Reading a nanobody interface, one replacement at a time

The target is a bacterial thioredoxin domain-containing protein: MGEAMIHEITDENFESEVMDAGTPCIIEFTSDWCVLCKDMVPAFEKVAEELGDKVKFCNVDTGKQRKLGITFAVGSLPYVVYVANGEMTPLFDELVSVDRLRERVQFMLDGGEVATTRPVNLAHLHR

The starting nanobody, numbered sequentially along its chain, is: QVQLVESGGGLVQPGGSLRLSCVDSRSLISKSVMNWYRQAPGKERELVAALLGGGITAYADSVKGRFTISRDNAKNTVYLQMRDLKPEDTAVYYCNLLIVETGEYSPWGQGTQVTVSS

Folding the sequences together gives this model.
Amino acid sequence: MGEAMIHEITDENFESEVMDAGTPCIIEFTSDWCVLCKDMVPAFEKVAEELGDKVKFCNVDTGKQRKLGITFAVGSLPYVVYVANGEMTPLFDELVSVDRLRERVQFMLDGGEVATTRPVNLAHLHR
Amino acid sequence: QVQLVESGGGLVQPGGSLRLSCVDSRSLISKSVMNWYRQAPGKERELVAALLGGGITAYADSVKGRFTISRDNAKNTVYLQMRDLKPEDTAVYYCNLLIVETGEYSPWGQGTQVTVSS
Repeated sequence: MGEAMIHEITDENFESEVMDAGTPCIIEFTSDWCVLCKDMVPAFEKVAEELGDKVKFCNVDTGKQRKLGITFAVGSLPYVVYVANGEMTPLFDELVSVDRLRERVQFMLDGGEVATTRPVNLAHLHR
Repeated sequence: QVQLVESGGGLVQPGGSLRLSCVDSRSLISKSVMNWYRQAPGKERELVAALLGGGITAYADSVKGRFTISRDNAKNTVYLQMRDLKPEDTAVYYCNLLIVETGEYSPWGQGTQVTVSS
């Protein structure tokens, strides 16, 4: 495993590391009890090695960072979002392959249009 | 008890524009994720835009590039600027807060009707 270029994001450093980064960010929300998150690690690290010079790869531990978990309306894990120019775009709310992750991240970097993928929304309605 | 009031809806032709407003006199906007939802007849209420703490925005795929959420903290108001409206955008539009401290949503208001017809 090469040296990871995945930045740990906290409730305290979110603005400096993400909002003020000057580059697009990919944020994966995970927790220690999330079994599927462990299966996502190789894919996330591989794409970070490939595209880390174009987009900042980040992790938020939702077990520790409660404000960020609430702010991004994190439901299921792993959850992956793209943040650029003050806008957040959900990418995945499930485990995905390295090829799927690479394809989607590259699509966003290429100026991604409105996609007709399965919707992954920030918040769910009250019932 | 938080109560939000939506306004600015109306009847427009396809391609038209409207600006919705959501006013909160309790000043909870800076502590909350502000959301716009819509509900078309026979459909479930769906999120269309959100304004997160720190100023990050998010949009449903169906409205990206056409809708813009913004806020004016001095007026405790959140806006939804809608451009290039389509018949599919016809719905009652609602705003609410997700209070970051508690994770709880505000109650639903009456909403404001947007009708897009040729």

Every structure and binding outcome described here is computed rather than measured.

What does A58Y do in the binder's CDR2 loop, where alanine rests against target M88? The candidate is predicted to bind better and becomes the current lead. Tyrosine keeps M88 and also reaches target P90, so its ring probably covers nonpolar surface that a methyl group leaves open.

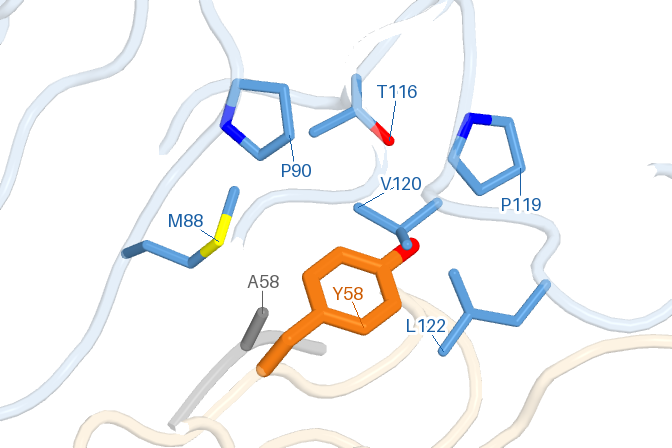
A58Y is shown near target M88 and P90, with the old side chain gray, the new one orange and target residues blue. Here and below, any dashes link polar atoms that lie close in one sampled model; the description keeps to bonds found in a majority of the models.

Next door, binder Y59 only grazes target E87, so how does Y59P fare? Predicted affinity is far lower. Proline does lie against E87, but its rigid ring and missing amide hydrogen may disturb the backbone that positions the neighboring CDR2 residues.

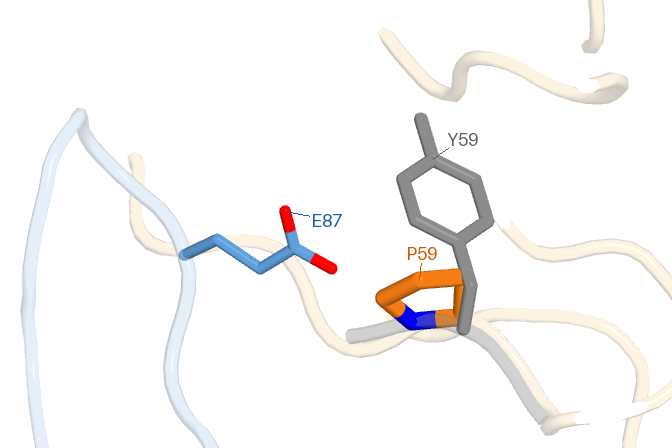
Y59P is shown with target E87.

Binder L52, also in CDR2, sits against target T71 and F72; what comes of L52V? It underperforms in silico. Valine touches the same residues, so the contacts alone give no explanation, though a shorter side chain may fill the space less snugly.

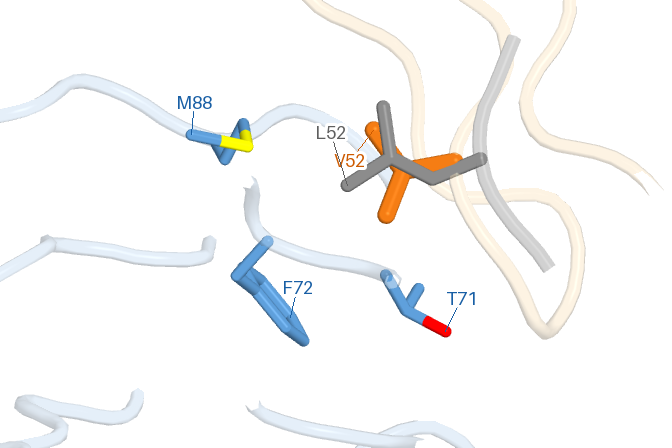
L52V is shown with target T71, F72 and M88.

What happens with Y58F, which removes the hydroxyl from the binder ring lying on target M88 and P90? Predicted binding is about the same, and the current lead keeps tyrosine. Phenylalanine holds those contacts and adds target L122, suggesting that the ring matters more than the hydroxyl.

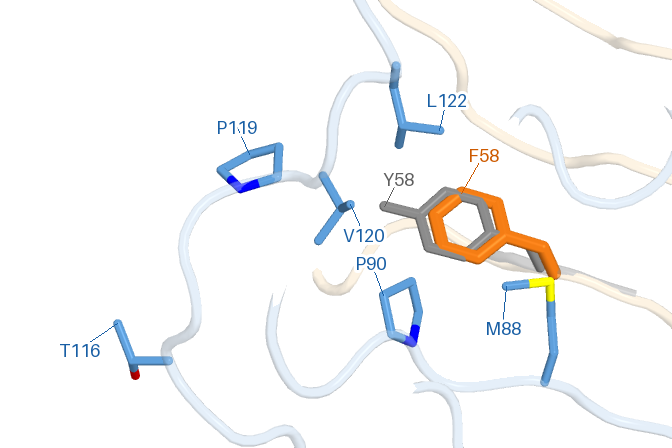
Y58F is shown near target M88, P90 and L122.

In CDR3, binder S106 has a hydrogen bond to target H126 involving backbone atoms. What is the effect of S106Y? The calculation disfavors it. Tyrosine makes no lasting contact with the target, perhaps because its bulk moves this stretch out of bonding position.

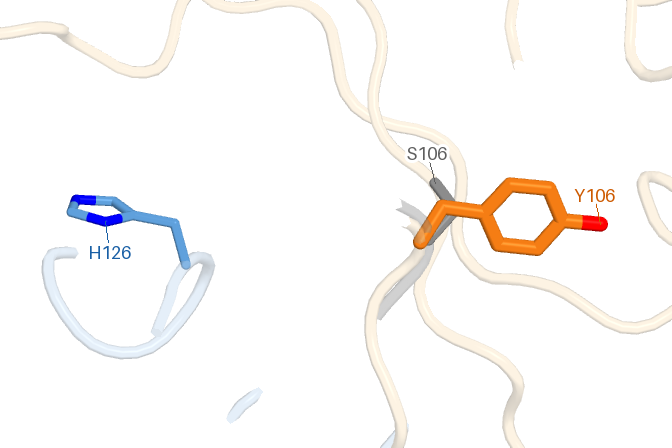
S106Y is shown with target H126.

Binder E101 in CDR3 forms a salt bridge with target K67 and a backbone hydrogen bond with target R66. How does E101Q compare? It brings a large predicted loss, and the complex cannot be modelled reliably. Glutamine is similar in size but neutral, which points to the negative charge as an anchor at this basic patch.

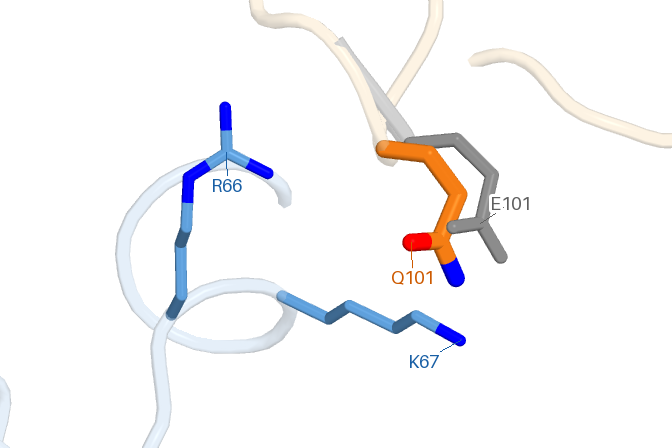
E101Q, laid onto the earlier design's pose, is shown with target R66 and K67.

What about G54F, at a CDR2 glycine that just brushes target M19? The calculation favors it, and it joins A58Y in the current lead. The ring settles against target F14, E15 and M19, probably burying a largely nonpolar helical surface that glycine has no side chain to cover.

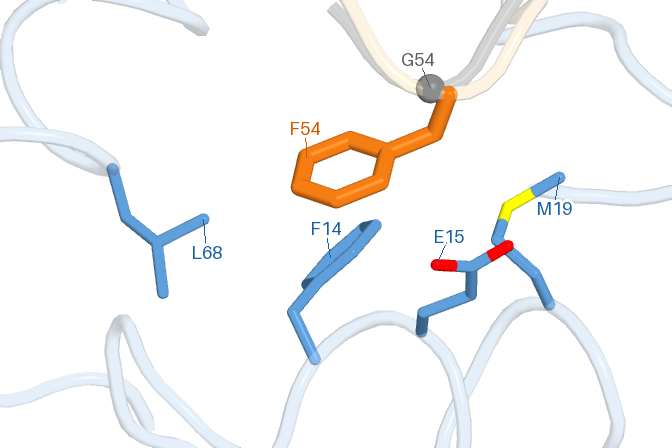
G54F is shown near target F14, E15, M19 and L68.

How does L52W play out where the binder's leucine meets target T71 and F72? This candidate is predicted to bind far worse, and no dependable arrangement of the complex emerges. The double ring may be too bulky for the site.

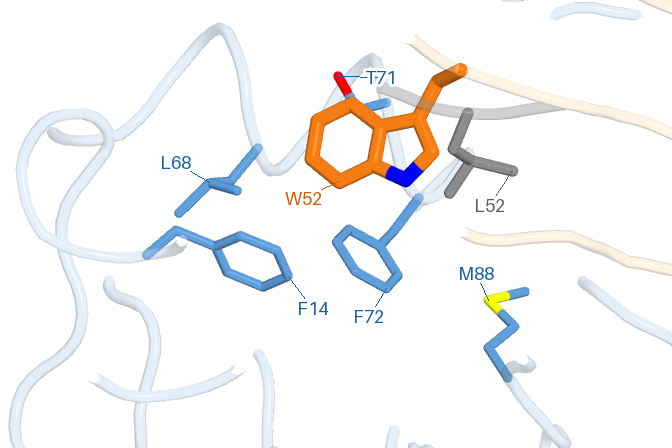
L52W is shown near target F14, L68, T71, F72 and M88.

And Y59S, replacing the binder tyrosine that skims target E87? Predicted affinity is essentially unchanged, so the current lead stands. Serine has no persistent target contact, while binder F54 picks up target L68. The ring at 59 appears dispensable, supporting the idea that proline's trouble lies in the backbone.

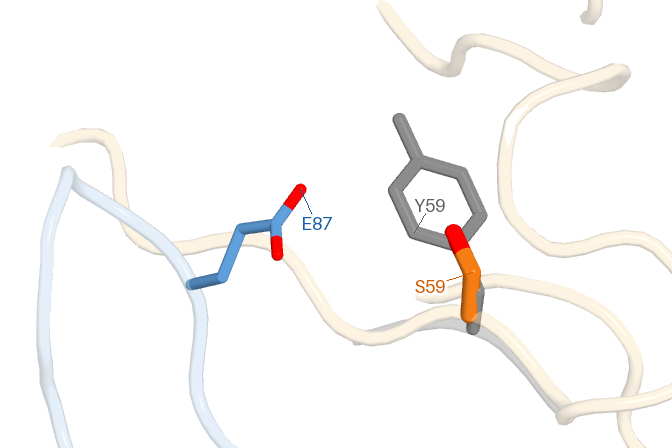
Y59S is shown with target E87.

Binder V100 in CDR3 leans on target K67; what follows from V100P? Predicted affinity falls steeply. Proline still touches K67, and binder F54 and Y105 gain target L68 and L125, respectively. These contacts do not explain the loss, but proline may constrain the loop unfavorably beside binder E101.

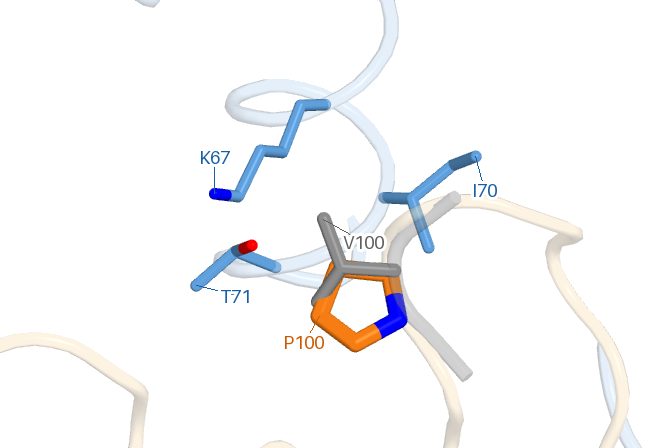
V100P is shown with target K67, I70 and T71.

What does L52Y make of the binder leucine's place against target T71 and F72? The calculation rates it about level, and leucine stays. Tyrosine lies on target F72 and M88, binder G53 gains backbone hydrogen bonds with target T71, and binder F54 gains target L68. Meanwhile binder F54 loses target E15 and binder Y58 loses target M88, so gains and losses plausibly cancel.

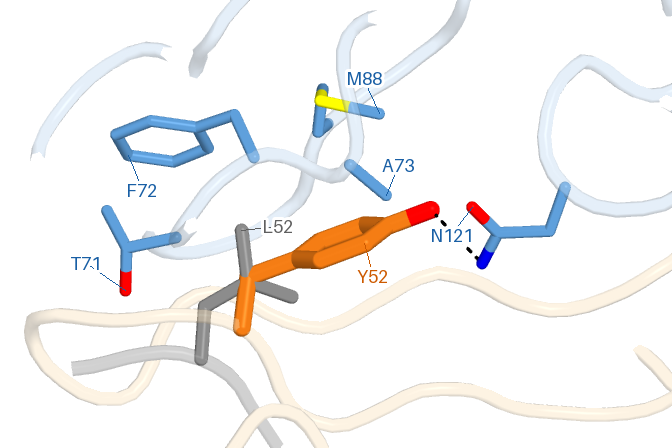
L52Y is shown near target T71, F72 and M88.

In the current lead, CDR3 residue Y105 has no stable contact with the target. Where does Y105E leave the design? Predicted binding hardly moves, and the replacement is not kept. Glutamate forms a salt bridge with target R127, but an ion pair at the target's presumably mobile end may barely repay the cost of shedding water.

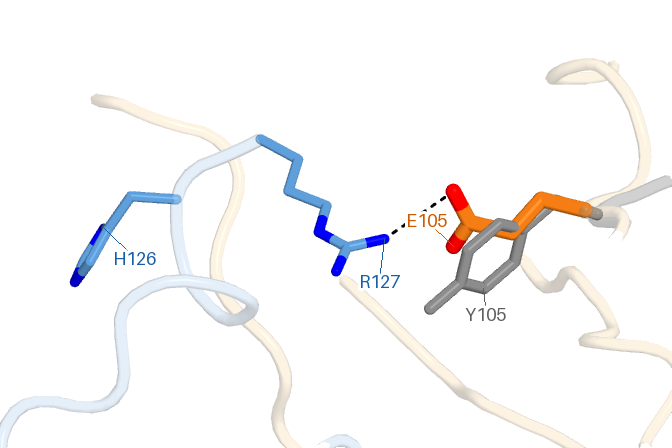
Y105E is shown with target H126 and R127.

Binder I56 in CDR2 nestles among target F14, M19, E87 and M88. What is the result of I56R? It underperforms badly in silico, with no trustworthy model of the complex. Although E87 is acidic, the surroundings are mostly nonpolar and probably cannot accommodate a long, charged side chain.

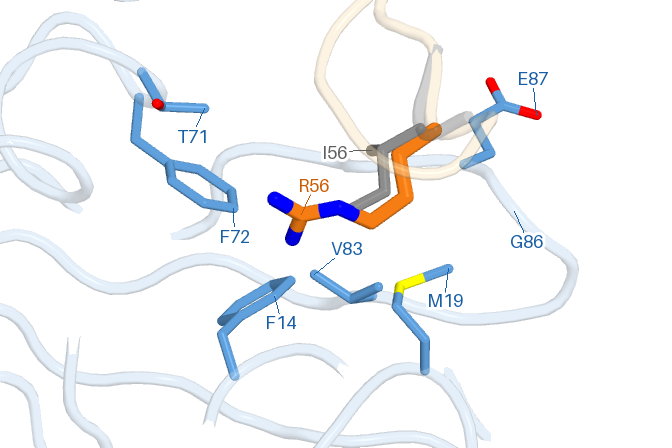
I56R, laid onto the earlier design's pose, is shown near target F14, M19, F72 and E87.

How does L52F compare with the binder leucine on target T71 and F72? It is strongly disfavored by the calculation. Like tyrosine, phenylalanine trades T71 for target M88, and here binder I56 gains target F72. Size alone cannot explain the loss, since tyrosine is tolerated; the compensating hydrogen bonds from binder G53, absent here, may make the difference.

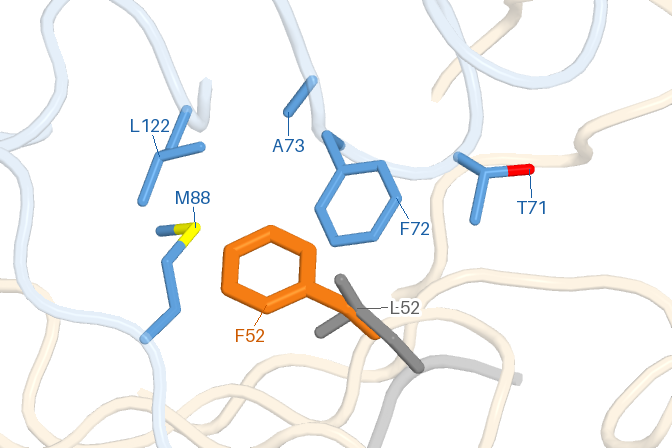
L52F is shown near target T71, F72 and M88.

What does V100D do where the binder's valine rests on target K67? The candidate is predicted to bind much worse. Aspartate only grazes target I70, and binder E101 loses its salt bridge to K67. Together with proline's result, this suggests that valine helps hold the loop in position for its neighbor.

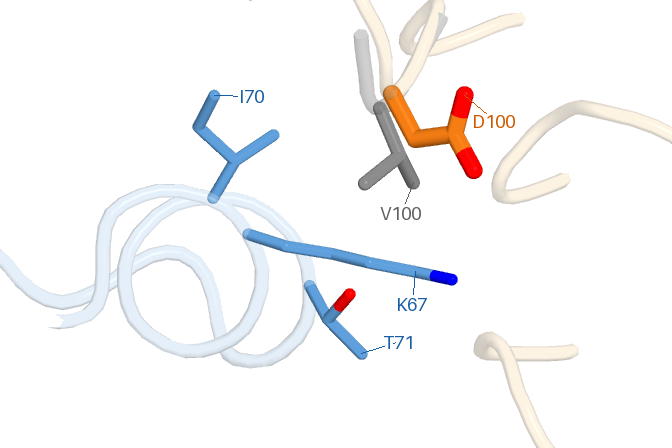
V100D is shown with target K67, I70 and T71.

Binder L98 in CDR3 sits on target I70, so what comes of L98F? The outcome is a large predicted loss. The ring keeps I70, but the nanobody shifts: its V33, F54 and V100 lose target T71, M19 and K67, respectively. Binder F54 gains target L68 and T71, and binder I56 gains target F72, apparently too little to offset the displacement.

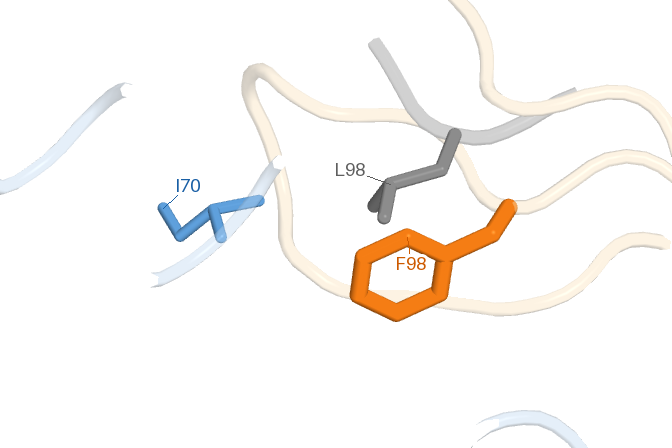
L98F is shown with target I70.

In CDR2, binder T57 pairs its backbone with those of target G86 and M88 and makes a further hydrogen bond to the G86 backbone. How does T57D fare? Predicted affinity is lower. The backbone pairing survives but the extra bond disappears, likely because aspartate lacks threonine's hydroxyl donor.

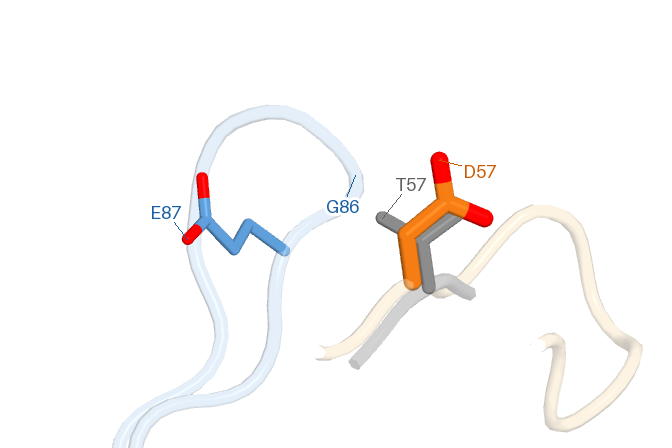
T57D is shown with target G86 and E87.

What happens with V33N in CDR1, where the binder's valine touches target T71? There is no clear predicted gain or loss, and valine stays. Asparagine keeps the contact and hydrogen-bonds to the T71 backbone, while binder I56 gains target F72. The new bond may simply replace one with water.

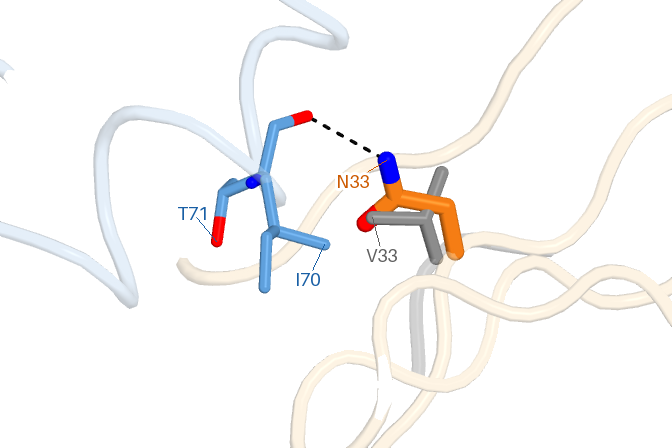
V33N is shown with target I70 and T71.

The best design overall carries G54F + A58Y and is predicted to bind far better than the start, with moderate confidence in its modelled interface. Its sequence is: QVQLVESGGGLVQPGGSLRLSCVDSRSLISKSVMNWYRQAPGKERELVAALLGFGITYYADSVKGRFTISRDNAKNTVYLQMRDLKPEDTAVYYCNLLIVETGEYSPWGQGTQVTVSS

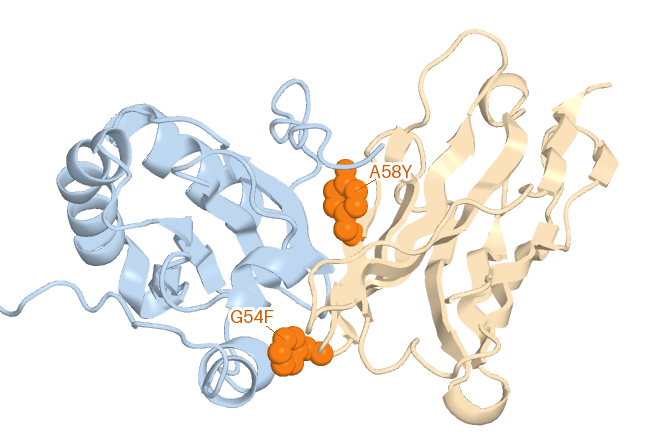
The final complex is shown with the target pale blue, the binder pale orange and the G54F + A58Y side chains as orange spheres.

The predictions favor a binder whose CDR2 covers the target's nonpolar surface. That means phenylalanine at binder position 54 against target F14, E15 and M19, tyrosine or phenylalanine at 58 against target M88 and P90, and isoleucine at 56 between these patches. Threonine at 57 supplies backbone pairing with target G86 and M88, plus an extra hydrogen bond. Leucine suits binder position 52 against target T71 and F72, and of the alternatives tried only tyrosine matches it.

Along the target helix from R66 to T71, the calculation favors binder L98 on I70, V100 on K67, and a negatively charged E101 paired with K67; binder T102 adds a backbone hydrogen bond with target R66. Binder position 33 accepts valine or asparagine, and a salt bridge from 105 brings no predicted benefit.

On the binder, the predictions argue against proline at 59 or 100, arginine at 56, aspartate at 57 or 100, and removing the charge at 101. They also disfavor valine, phenylalanine or tryptophan at 52, phenylalanine at 98 and tyrosine at 106. Added bulk pays off in these models where a very small residue leaves nonpolar target surface uncovered.